Editing a minibinder against a Cryomorphaceae Hpt domain

The target is an Hpt domain-containing protein from Cryomorphaceae.

Target sequence: MKNQIIDIEGLRRLSGNDEAFISEILKLYTDQAAKDVIELENGSSLEDWNSVRFVVHRMRSSAVPLGLKDLVVLLKKVEMKLKEDIYENVQSEIEKIIAISKHAIDDAKHQLSLTSA

Starting binder sequence: MISKKVFENLLLVADFAKQLIQRFGPKIKKMKSPEEKLKWLIKIINFLIKYKELVIEEDEEEEQ

Backbone model:
């Protein structure tokens, strides 16, 4: 629990305690979130704000079922800023998004390792 | 008339539904049993219903 940021019990409730389905949701998250982090890093460094806006929206949709509330709030904040052409603090917020997302990916992989035993 | 907030929530649900279909569609297509296919489709539908409810609850907890 100390390094866990995914609300695994919440995911169990969403999935009807179906472990095979939960495993597939976790796999979906790890695969998609890893790609999104790369796209976000690239988009941010190029200041391609249209790509960044699209990626943060997709990341938000993926983060919701895992109960990543702080990440969801931050993703929504950046998405709304970019829709309004507001760029203040966006780079630092993206750095936080990436750090939290990497932590969540590691946690999701840990959760998957528990089901493979 | 759908409010802007409700519409944004529907877009979020639709995006996740797209991800689920992309992930599970090929897998379900390969399943031998129509009963097994139906089981998985029902799981996906039930998950999306609960996902929508979760998104609505998040908005009701609006920022202080």
């Amino acid at each position: 629990m100390k390094n866990q940021i995914i609300d695994i019990e919440g995911l169990r409730r969403l999935s009807g305690n179906d472990e095979a389905f939960i495993s597939e949701i976790l796999k979906l998250y790890t695969d998609q979130a890893a790609k999104d982090v790369i796209e976000l890093e690239n988009g941010s460094s190029l200041e391609d704000w249209n790509s960044v806006r699209f990626v943060v929206h997709r990341m938000r949709s993926s983060a919701v079922p895992l109960g990543l509330k702080d990440l969801v709030v931050l993703l929504k904040k950046v998405e709304m800023k970019l829709k309004e052409d507001i760029y203040e603090n966006v780079q630092s917020e993206i750095e936080k998004i990436i750090a939290i997302s990497k932590h969540a990916i590691d946690d999701a992989k840990h959760q998957l390792s528990l089901t493979s035993a | 008339m759908i409010s802007k907030k409700v519409f944004e929530n529907l877009l979020l649900v639709a995006d996740f539904a797209k991800q689920l279909i992309q992930r599970f569609g090929p897998k379900i297509k390969k399943m031998k049993s129509p009963e097994e296919k139906l089981k998985w489709l029902i799981k996906i539908i039930n998950f999306l219903i609960k996902y929508k409810e979760l998104v609505i609850e998040e908005d009701e907890e609006e920022e202080q």

Nothing here is measured; every structure and every outcome is a computed prediction.

True or false: compared with the starting design, the binder edit Glu8Asp changes predicted binding very little. True. The shorter acid, on helix 1, trades a salt bridge with target Lys83 for one with Arg60, and lies near the like charge of target Glu79. The exchange appears roughly even, so the starting design remains the incumbent, the best design so far.

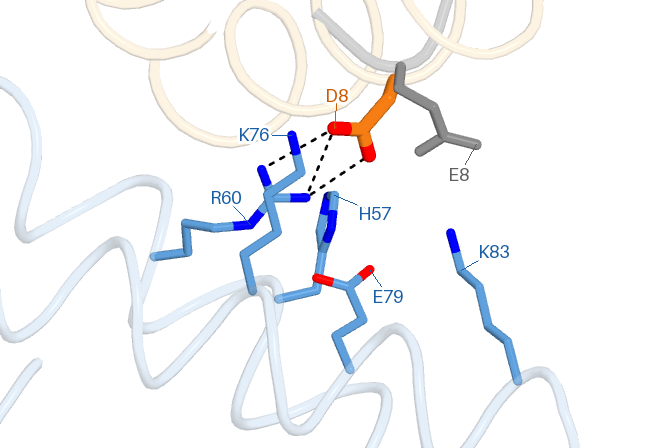
Glu8Asp near target Arg60, Glu79 and Lys83, with the old side chain gray, the new one orange and target residues blue. These views use one predicted model apiece and draw its polar contacts as dashes; the text goes by what most predictions agree on, which may be fewer bonds.

Does Tyr51Arg make this a weaker binder? Yes, far weaker by prediction, and the edit is dropped. On helix 2, the tyrosine hydrogen-bonds to the backbone of target Ser61 and rests against Val64 and Pro65. With arginine, the binder cannot be placed reliably. A flexible, charged side chain probably suits this largely nonpolar patch poorly.

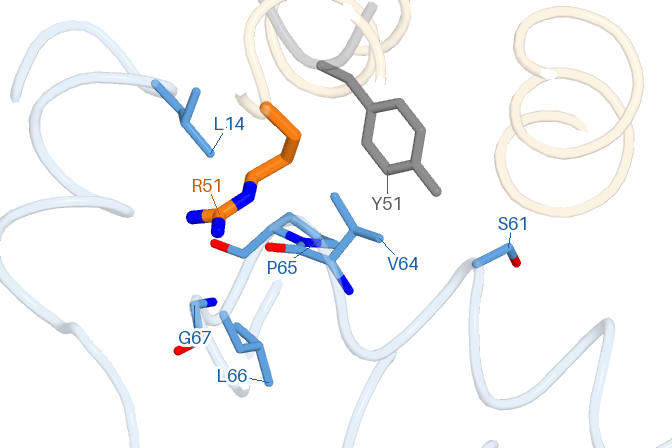
Tyr51Arg, laid onto the earlier design's pose, near target Ser61, Val64 and Pro65.

Is the Phe24Leu variant an improvement over the incumbent? Yes, a large predicted improvement, and it becomes the incumbent. Leucine on helix 1 keeps the ring's contacts with target Phe21 and Glu24 but gives up Ile25. Binder Phe16 and Leu20 now reach that isoleucine, and Leu20 also meets target Leu28. The smaller side chain may let the helix settle against this hydrophobic surface, outweighing the loss of a hydrogen bond from binder Asp15 and a salt bridge from binder Asp59.

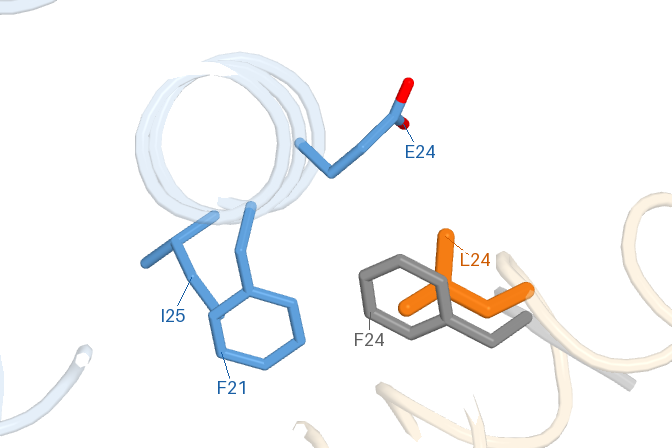
Phe24Leu beside target Phe21, Glu24 and Ile25.

Should I prioritize Lys5Ile with Gln19Phe when choosing binders to make? No, deprioritize the pair; predicted binding falls. On helix 1, position 5 loses a glancing contact with target Lys76. The ring at 19 keeps target Leu28 and adds Gln32, but binder Phe16 loses target Ile25 and Leu28, so one ring may be displacing another.

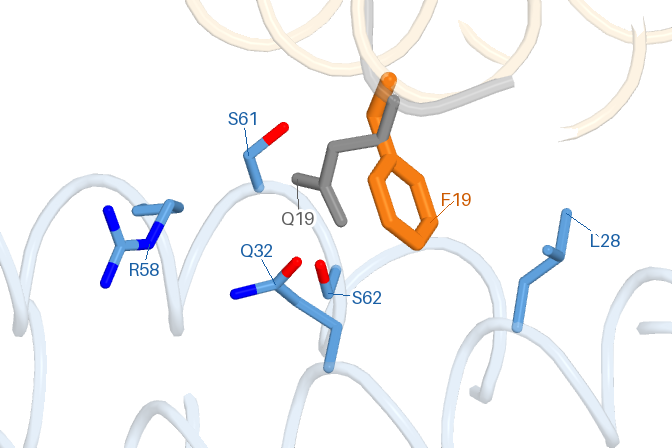
Gln19Phe beside target Leu28 and Gln32.

Do Leu24Ser and Tyr51Phe together reduce binding? Yes, the prediction drops sharply, and neither is kept. Serine gives up leucine's packing against target Phe21 and Glu24. Phenylalanine still covers target Val64 and Pro65 but has no hydroxyl to bond with the Ser61 backbone. Binder Lys27 also loses its salt bridge to target Glu24. Either edit could be responsible.

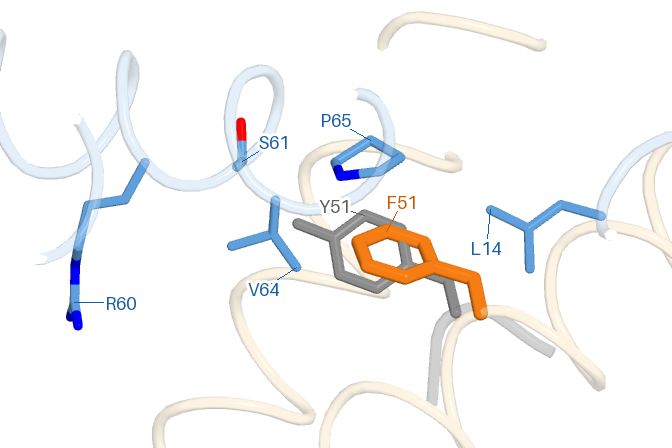
Tyr51Phe beside target Ser61, Val64 and Pro65.

True or false: Arg23Phe with Lys50Arg changes binding very little. False; predicted binding improves, and both edits join the incumbent. Position 23 on helix 1 surrenders salt bridges with target Glu24 and Asp31 while still lying against target Lys27 and Leu28, whose hydrocarbon portions may favor a ring. On helix 2, position 50 shifts its hydrogen bond from the backbone of target Arg13 to that of Leu14. This round cannot divide the credit.

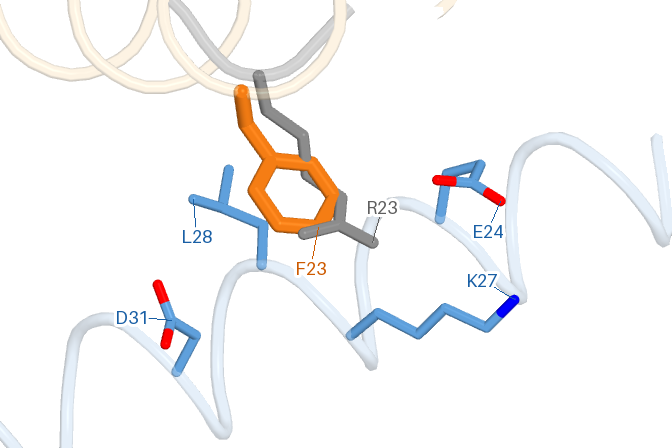
Arg23Phe among target Glu24, Lys27, Leu28 and Asp31.

Do Leu54Pro and Val55Thr make this a weaker binder? Yes, weaker as modelled, so the incumbent stays. Position 54 loses its packing against target Leu14, and position 55 its faint contact with target Val64. Proline lacks the backbone hydrogen that a helix uses for bonding, so it may also distort helix 2.

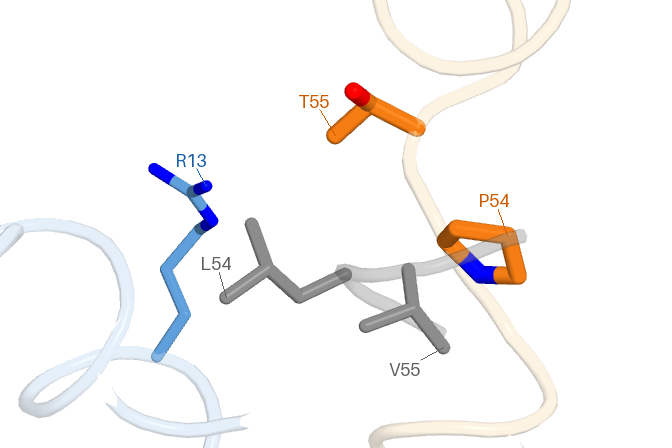
Leu54Pro and Val55Thr near target Arg13, with the old binder laid onto the new pose.

Is the variant with Leu38Val and Lys52Gly an improvement? No, it is predicted to be on par, and is not carried forward. Neither helix 2 position holds a lasting contact with the target before or after, which may explain the tolerance, although binder Phe16 slips off target Pro65.

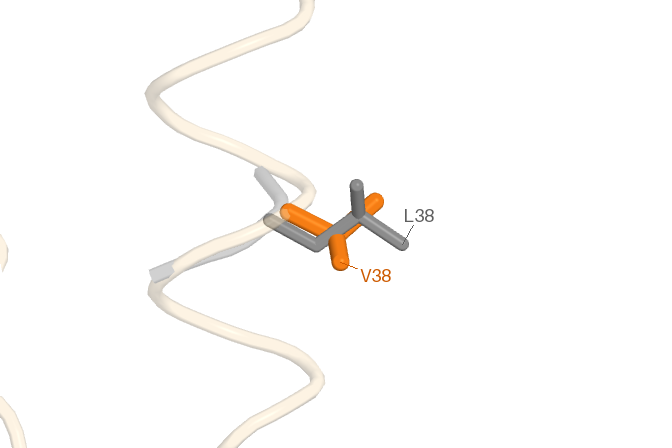
Leu38Val, with no target residue close enough to draw.

Should I prioritize the combination of Phe16His, Phe23Gln and Tyr51Lys? No, set it aside; predicted binding falls steeply. In the incumbent, Phe16 nestles among target Ile25, Leu28, Ser61, Ser62 and Pro65, while the other two rings cover target Lys27, Leu28, Val64 and Pro65. Making all three more polar probably removes much of the hydrophobic burial, though no dependable complex emerges to show the new contacts.

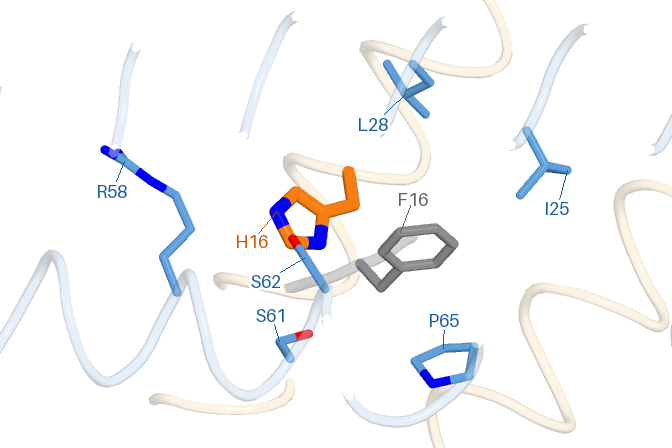
Phe16His near target Ile25, Leu28, Ser61 and Pro65.

Do Phe16Ser, Gln19Lys and Phe23Met reduce binding? Yes, greatly in the prediction, and all are discarded. Two helix 1 rings that touch target Leu28 disappear, along with a glutamine that hydrogen-bonds to target Ser61. The variant's placement is uncertain, but serine seems too small to fill the space that binder Phe16 leaves.

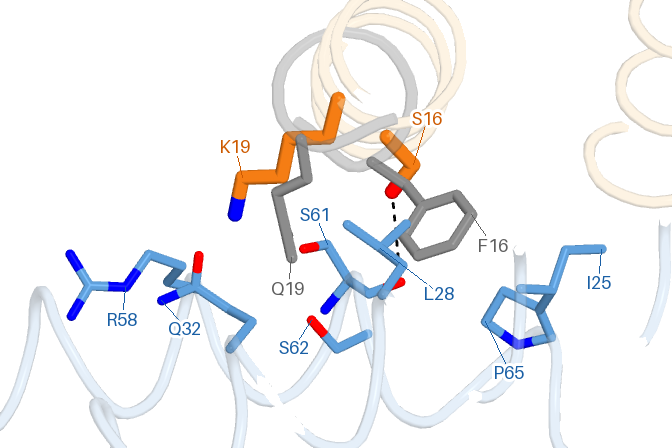
Phe16Ser and Gln19Lys near target Leu28, Ser61 and Ser62.

True or false: Glu8Asp, Asp15Ser and Leu41Val together change binding very little. True, as computed, so the incumbent stands. On helix 1, Ser15 hydrogen-bonds to target Ser61, where aspartate leans against Arg58 and Ser61. Position 8 loses only a marginal contact with target Lys83, and position 41 on helix 2 has no stable contact either way. The new bond brings no evident net gain in this company.

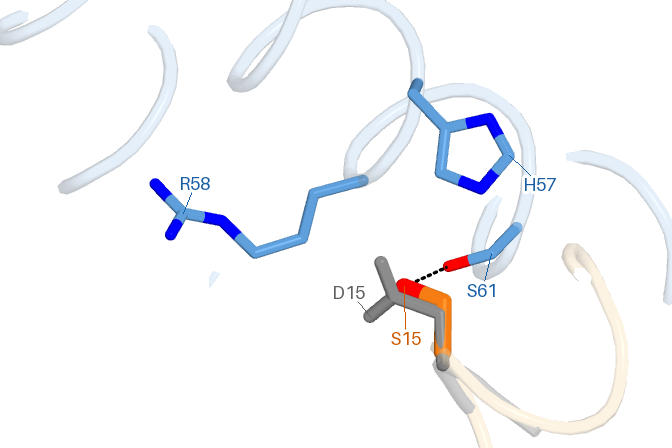
Asp15Ser beside target His57, Arg58 and Ser61.

Do Leu11Ile, Leu12Phe and Tyr51Trp make this a weaker binder? Yes, it is expected to be much weaker, and none is kept. Position 11 stops grazing target His57, while the ring at 12 retains leucine's contacts with target His57, Arg60 and Ser61. Tryptophan covers target Val64 and Pro65 but loses the bond to the Ser61 backbone, suggesting that an aromatic ring alone is insufficient at 51.

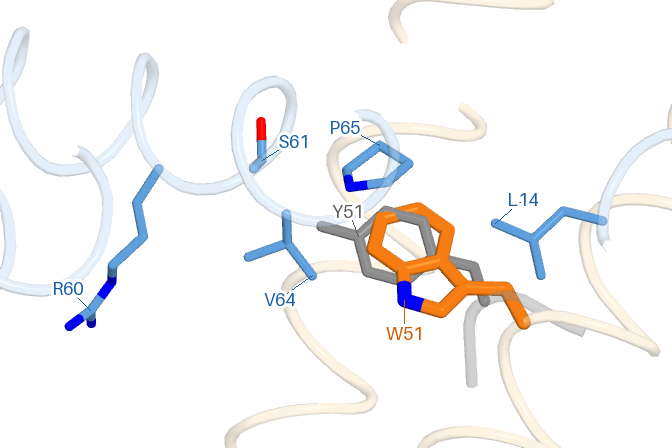
Tyr51Trp beside target Ser61, Val64 and Pro65.

Is the variant with Asp15Ser, Leu20Ile and Val55Leu an improvement? Yes, a predicted improvement, and it takes over as incumbent. Binder Ser15 hydrogen-bonds to target Ser61, Ile20 adds target Leu28 to its contact with Ile25, and binder Gln19 gains a bond to the backbone of target Arg58. Position 55 still only brushes target Val64. Since Asp15Ser also appears in a neutral round, the added packing at 20 may matter, but no variant isolates it.

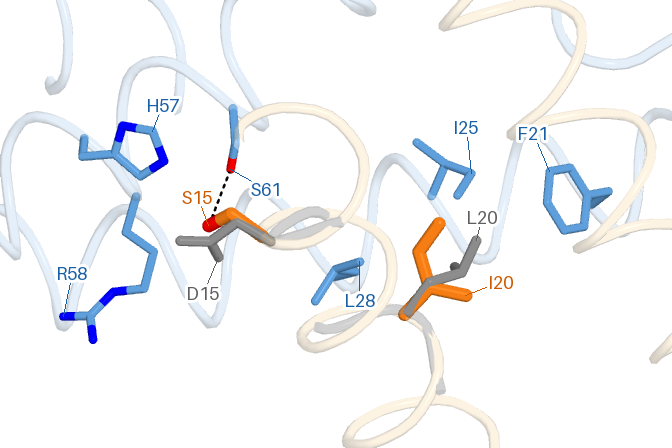
Asp15Ser and Leu20Ile near target Ile25, Leu28, Arg58 and Ser61.

Should I prioritize Lys5Gln, Phe23Met and Tyr51Ile as a set? No, pass it over; modelled binding falls a long way. Glutamine removes a like charge near target Lys76, and methionine trades target Lys27 for Glu24 while keeping Leu28. Isoleucine retains only target Pro65, losing Val64 and the Ser61 backbone bond. Binder Ser15 and Gln19 lose hydrogen bonds too, so the damage plausibly centers on this polar cluster.

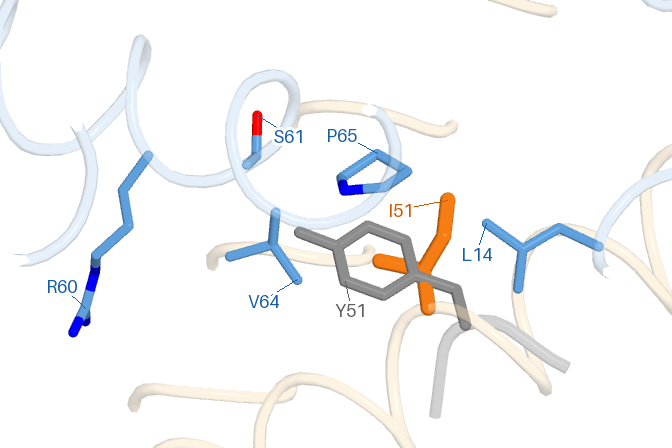
Tyr51Ile beside target Ser61, Val64 and Pro65.

Does Phe23Trp reduce binding? No, predicted binding holds, and the incumbent keeps phenylalanine. Tryptophan preserves the packing against target Lys27 and Leu28, reaches Asp31 and hydrogen-bonds to Glu24. Meanwhile binder Gln19 loses its bond to target Arg58, and binder Ile20 leaves target Leu28, perhaps cancelling those gains.

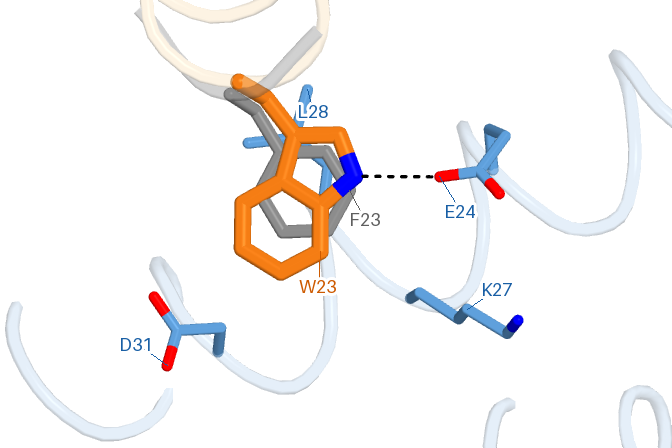
Phe23Trp among target Glu24, Lys27, Leu28 and Asp31.

True or false: Lys27Arg, Phe47Tyr and Glu58Leu change binding very little. False; predicted binding deteriorates, and the set is dropped. Arginine preserves the salt bridge to target Glu24, and position 58 remains peripheral. On helix 2, Tyr47 keeps target Leu14 and Phe21 and exchanges Pro65 for Leu11 and Ile25. Burying a hydroxyl among these nonpolar residues may be costly, as may the withdrawal of binder Phe16 and Ile20 from target Leu28.

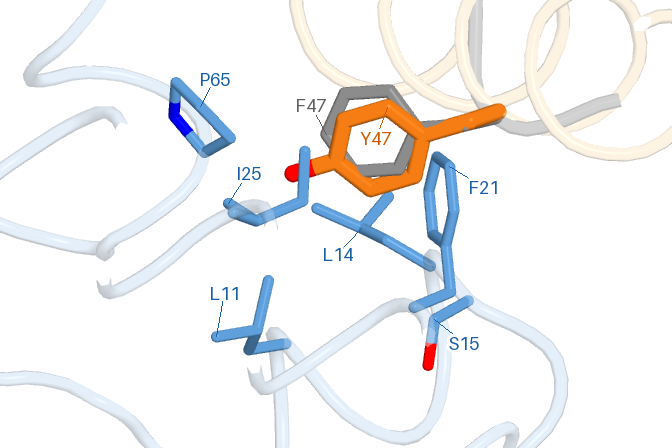
Phe47Tyr among target Leu11, Leu14, Phe21, Ile25 and Pro65.

Do Glu8Asp and Lys43Leu make this a weaker binder? No, computed binding is about unchanged, and the incumbent stays. Position 8 has no stable target contact in either form. Leucine on helix 2 lies against target Asp18 and Phe21 as lysine does, but without the salt bridge to Asp18, which therefore seems dispensable.

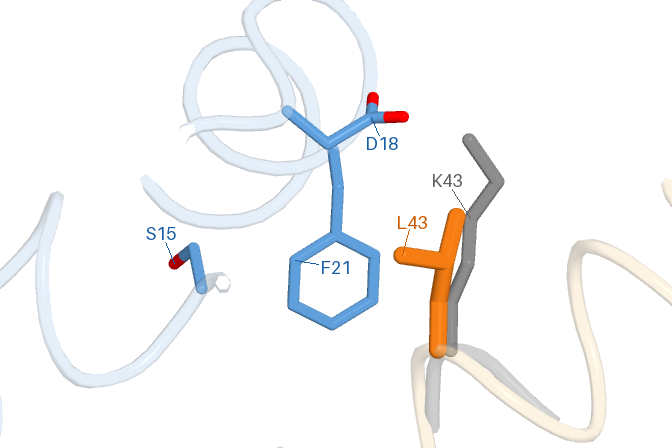
Lys43Leu beside target Asp18 and Phe21.

Is the variant with Leu11Pro, Leu12Phe and Phe47Met an improvement? No, it is a large predicted step backward and is discarded. Position 11 still grazes target His57, which binder Phe12 now contacts as well. Methionine keeps target Leu14 and Phe21 but swaps Pro65 for Ile25. These contacts hardly explain so large a drop; proline may disrupt helix 1, where Phe16 and Ile20 lose target Leu28.

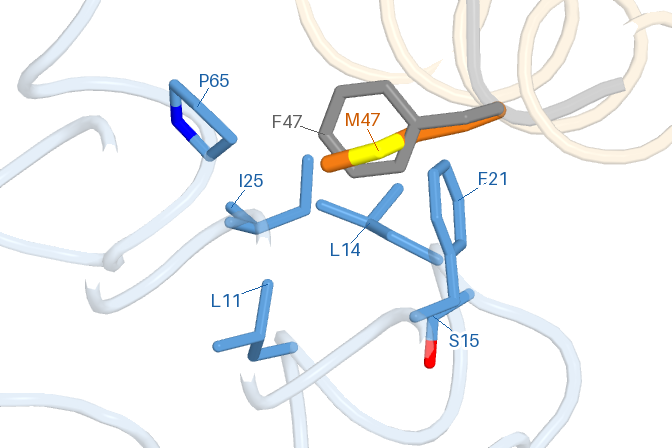
Phe47Met among target Leu14, Phe21, Ile25 and Pro65.

Should I prioritize Tyr51Val with Leu54Val? No, keep the incumbent; predicted binding falls heavily. Val51 touches target Leu14 and Pro65 but loses Val64 and the Ser61 backbone bond, while Val54 scarcely reaches the target Leu14 that leucine packs against. Both valines are probably too short, and valine also tends to fit helices poorly.

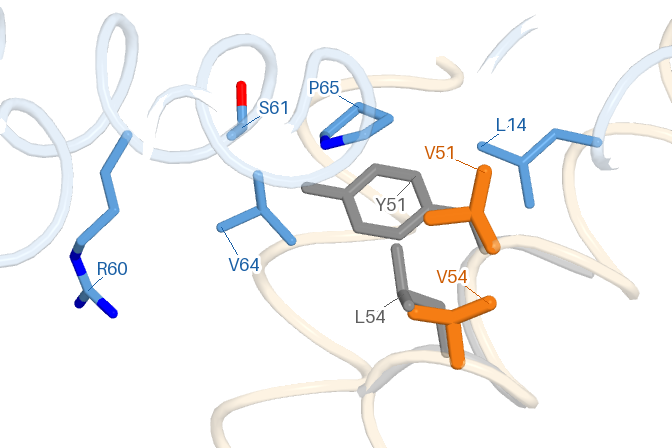
Tyr51Val and Leu54Val near target Leu14, Ser61, Val64 and Pro65.

The best design overall carries Asp15Ser, Leu20Ile, Arg23Phe, Phe24Leu, Lys50Arg and Val55Leu. It is predicted to bind far better than the start, with a confidently modelled interface.

Final binder sequence: MISKKVFENLLLVASFAKQIIQFLGPKIKKMKSPEEKLKWLIKIINFLIRYKELLIEEDEEEEQ

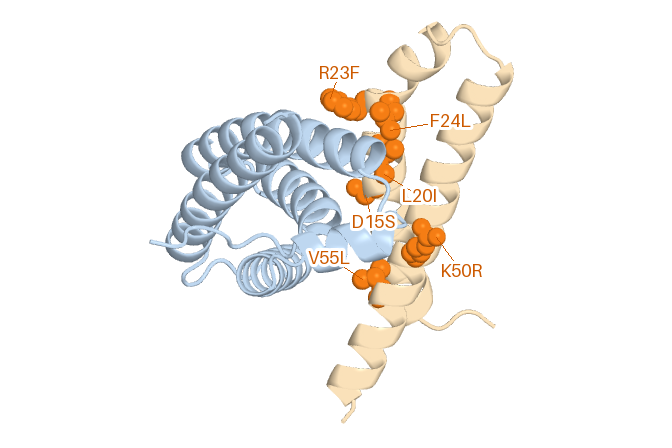
The whole final complex, with the target pale blue, the binder pale orange and side chains that differ from the start as orange spheres.

What does this target want from a binder? The predictions favor hydrophobic cover for target Leu14, Phe21, Ile25, Leu28, Val64 and Pro65, with hydrogen bonds around Ser61. On binder helix 1, that means a ring at 16, an aliphatic side chain at 20, and phenylalanine or tryptophan at 23. Leucine in place of phenylalanine at 24 is the one gain traced to a single edit. Binder Ser15 and Gln19 supply neutral hydrogen bonds, and a positive charge at 27 pairs with target Glu24.

On helix 2, the predictions favor tyrosine at 51, which combines packing with a bond to the target backbone. Every variant replacing it fares far worse, although only arginine is tried alone. Binder Trp40, Phe47 and Leu54 extend the nonpolar face, and Arg50 bonds to the backbone of target Leu14. Salt bridges from binder positions 8 and 43 appear to matter little. Judging from combined edits, the predictions argue against prolines in either helix, polar replacements at 16, 24 or 47, a bulky ring at 19 and a shorter side chain at 54.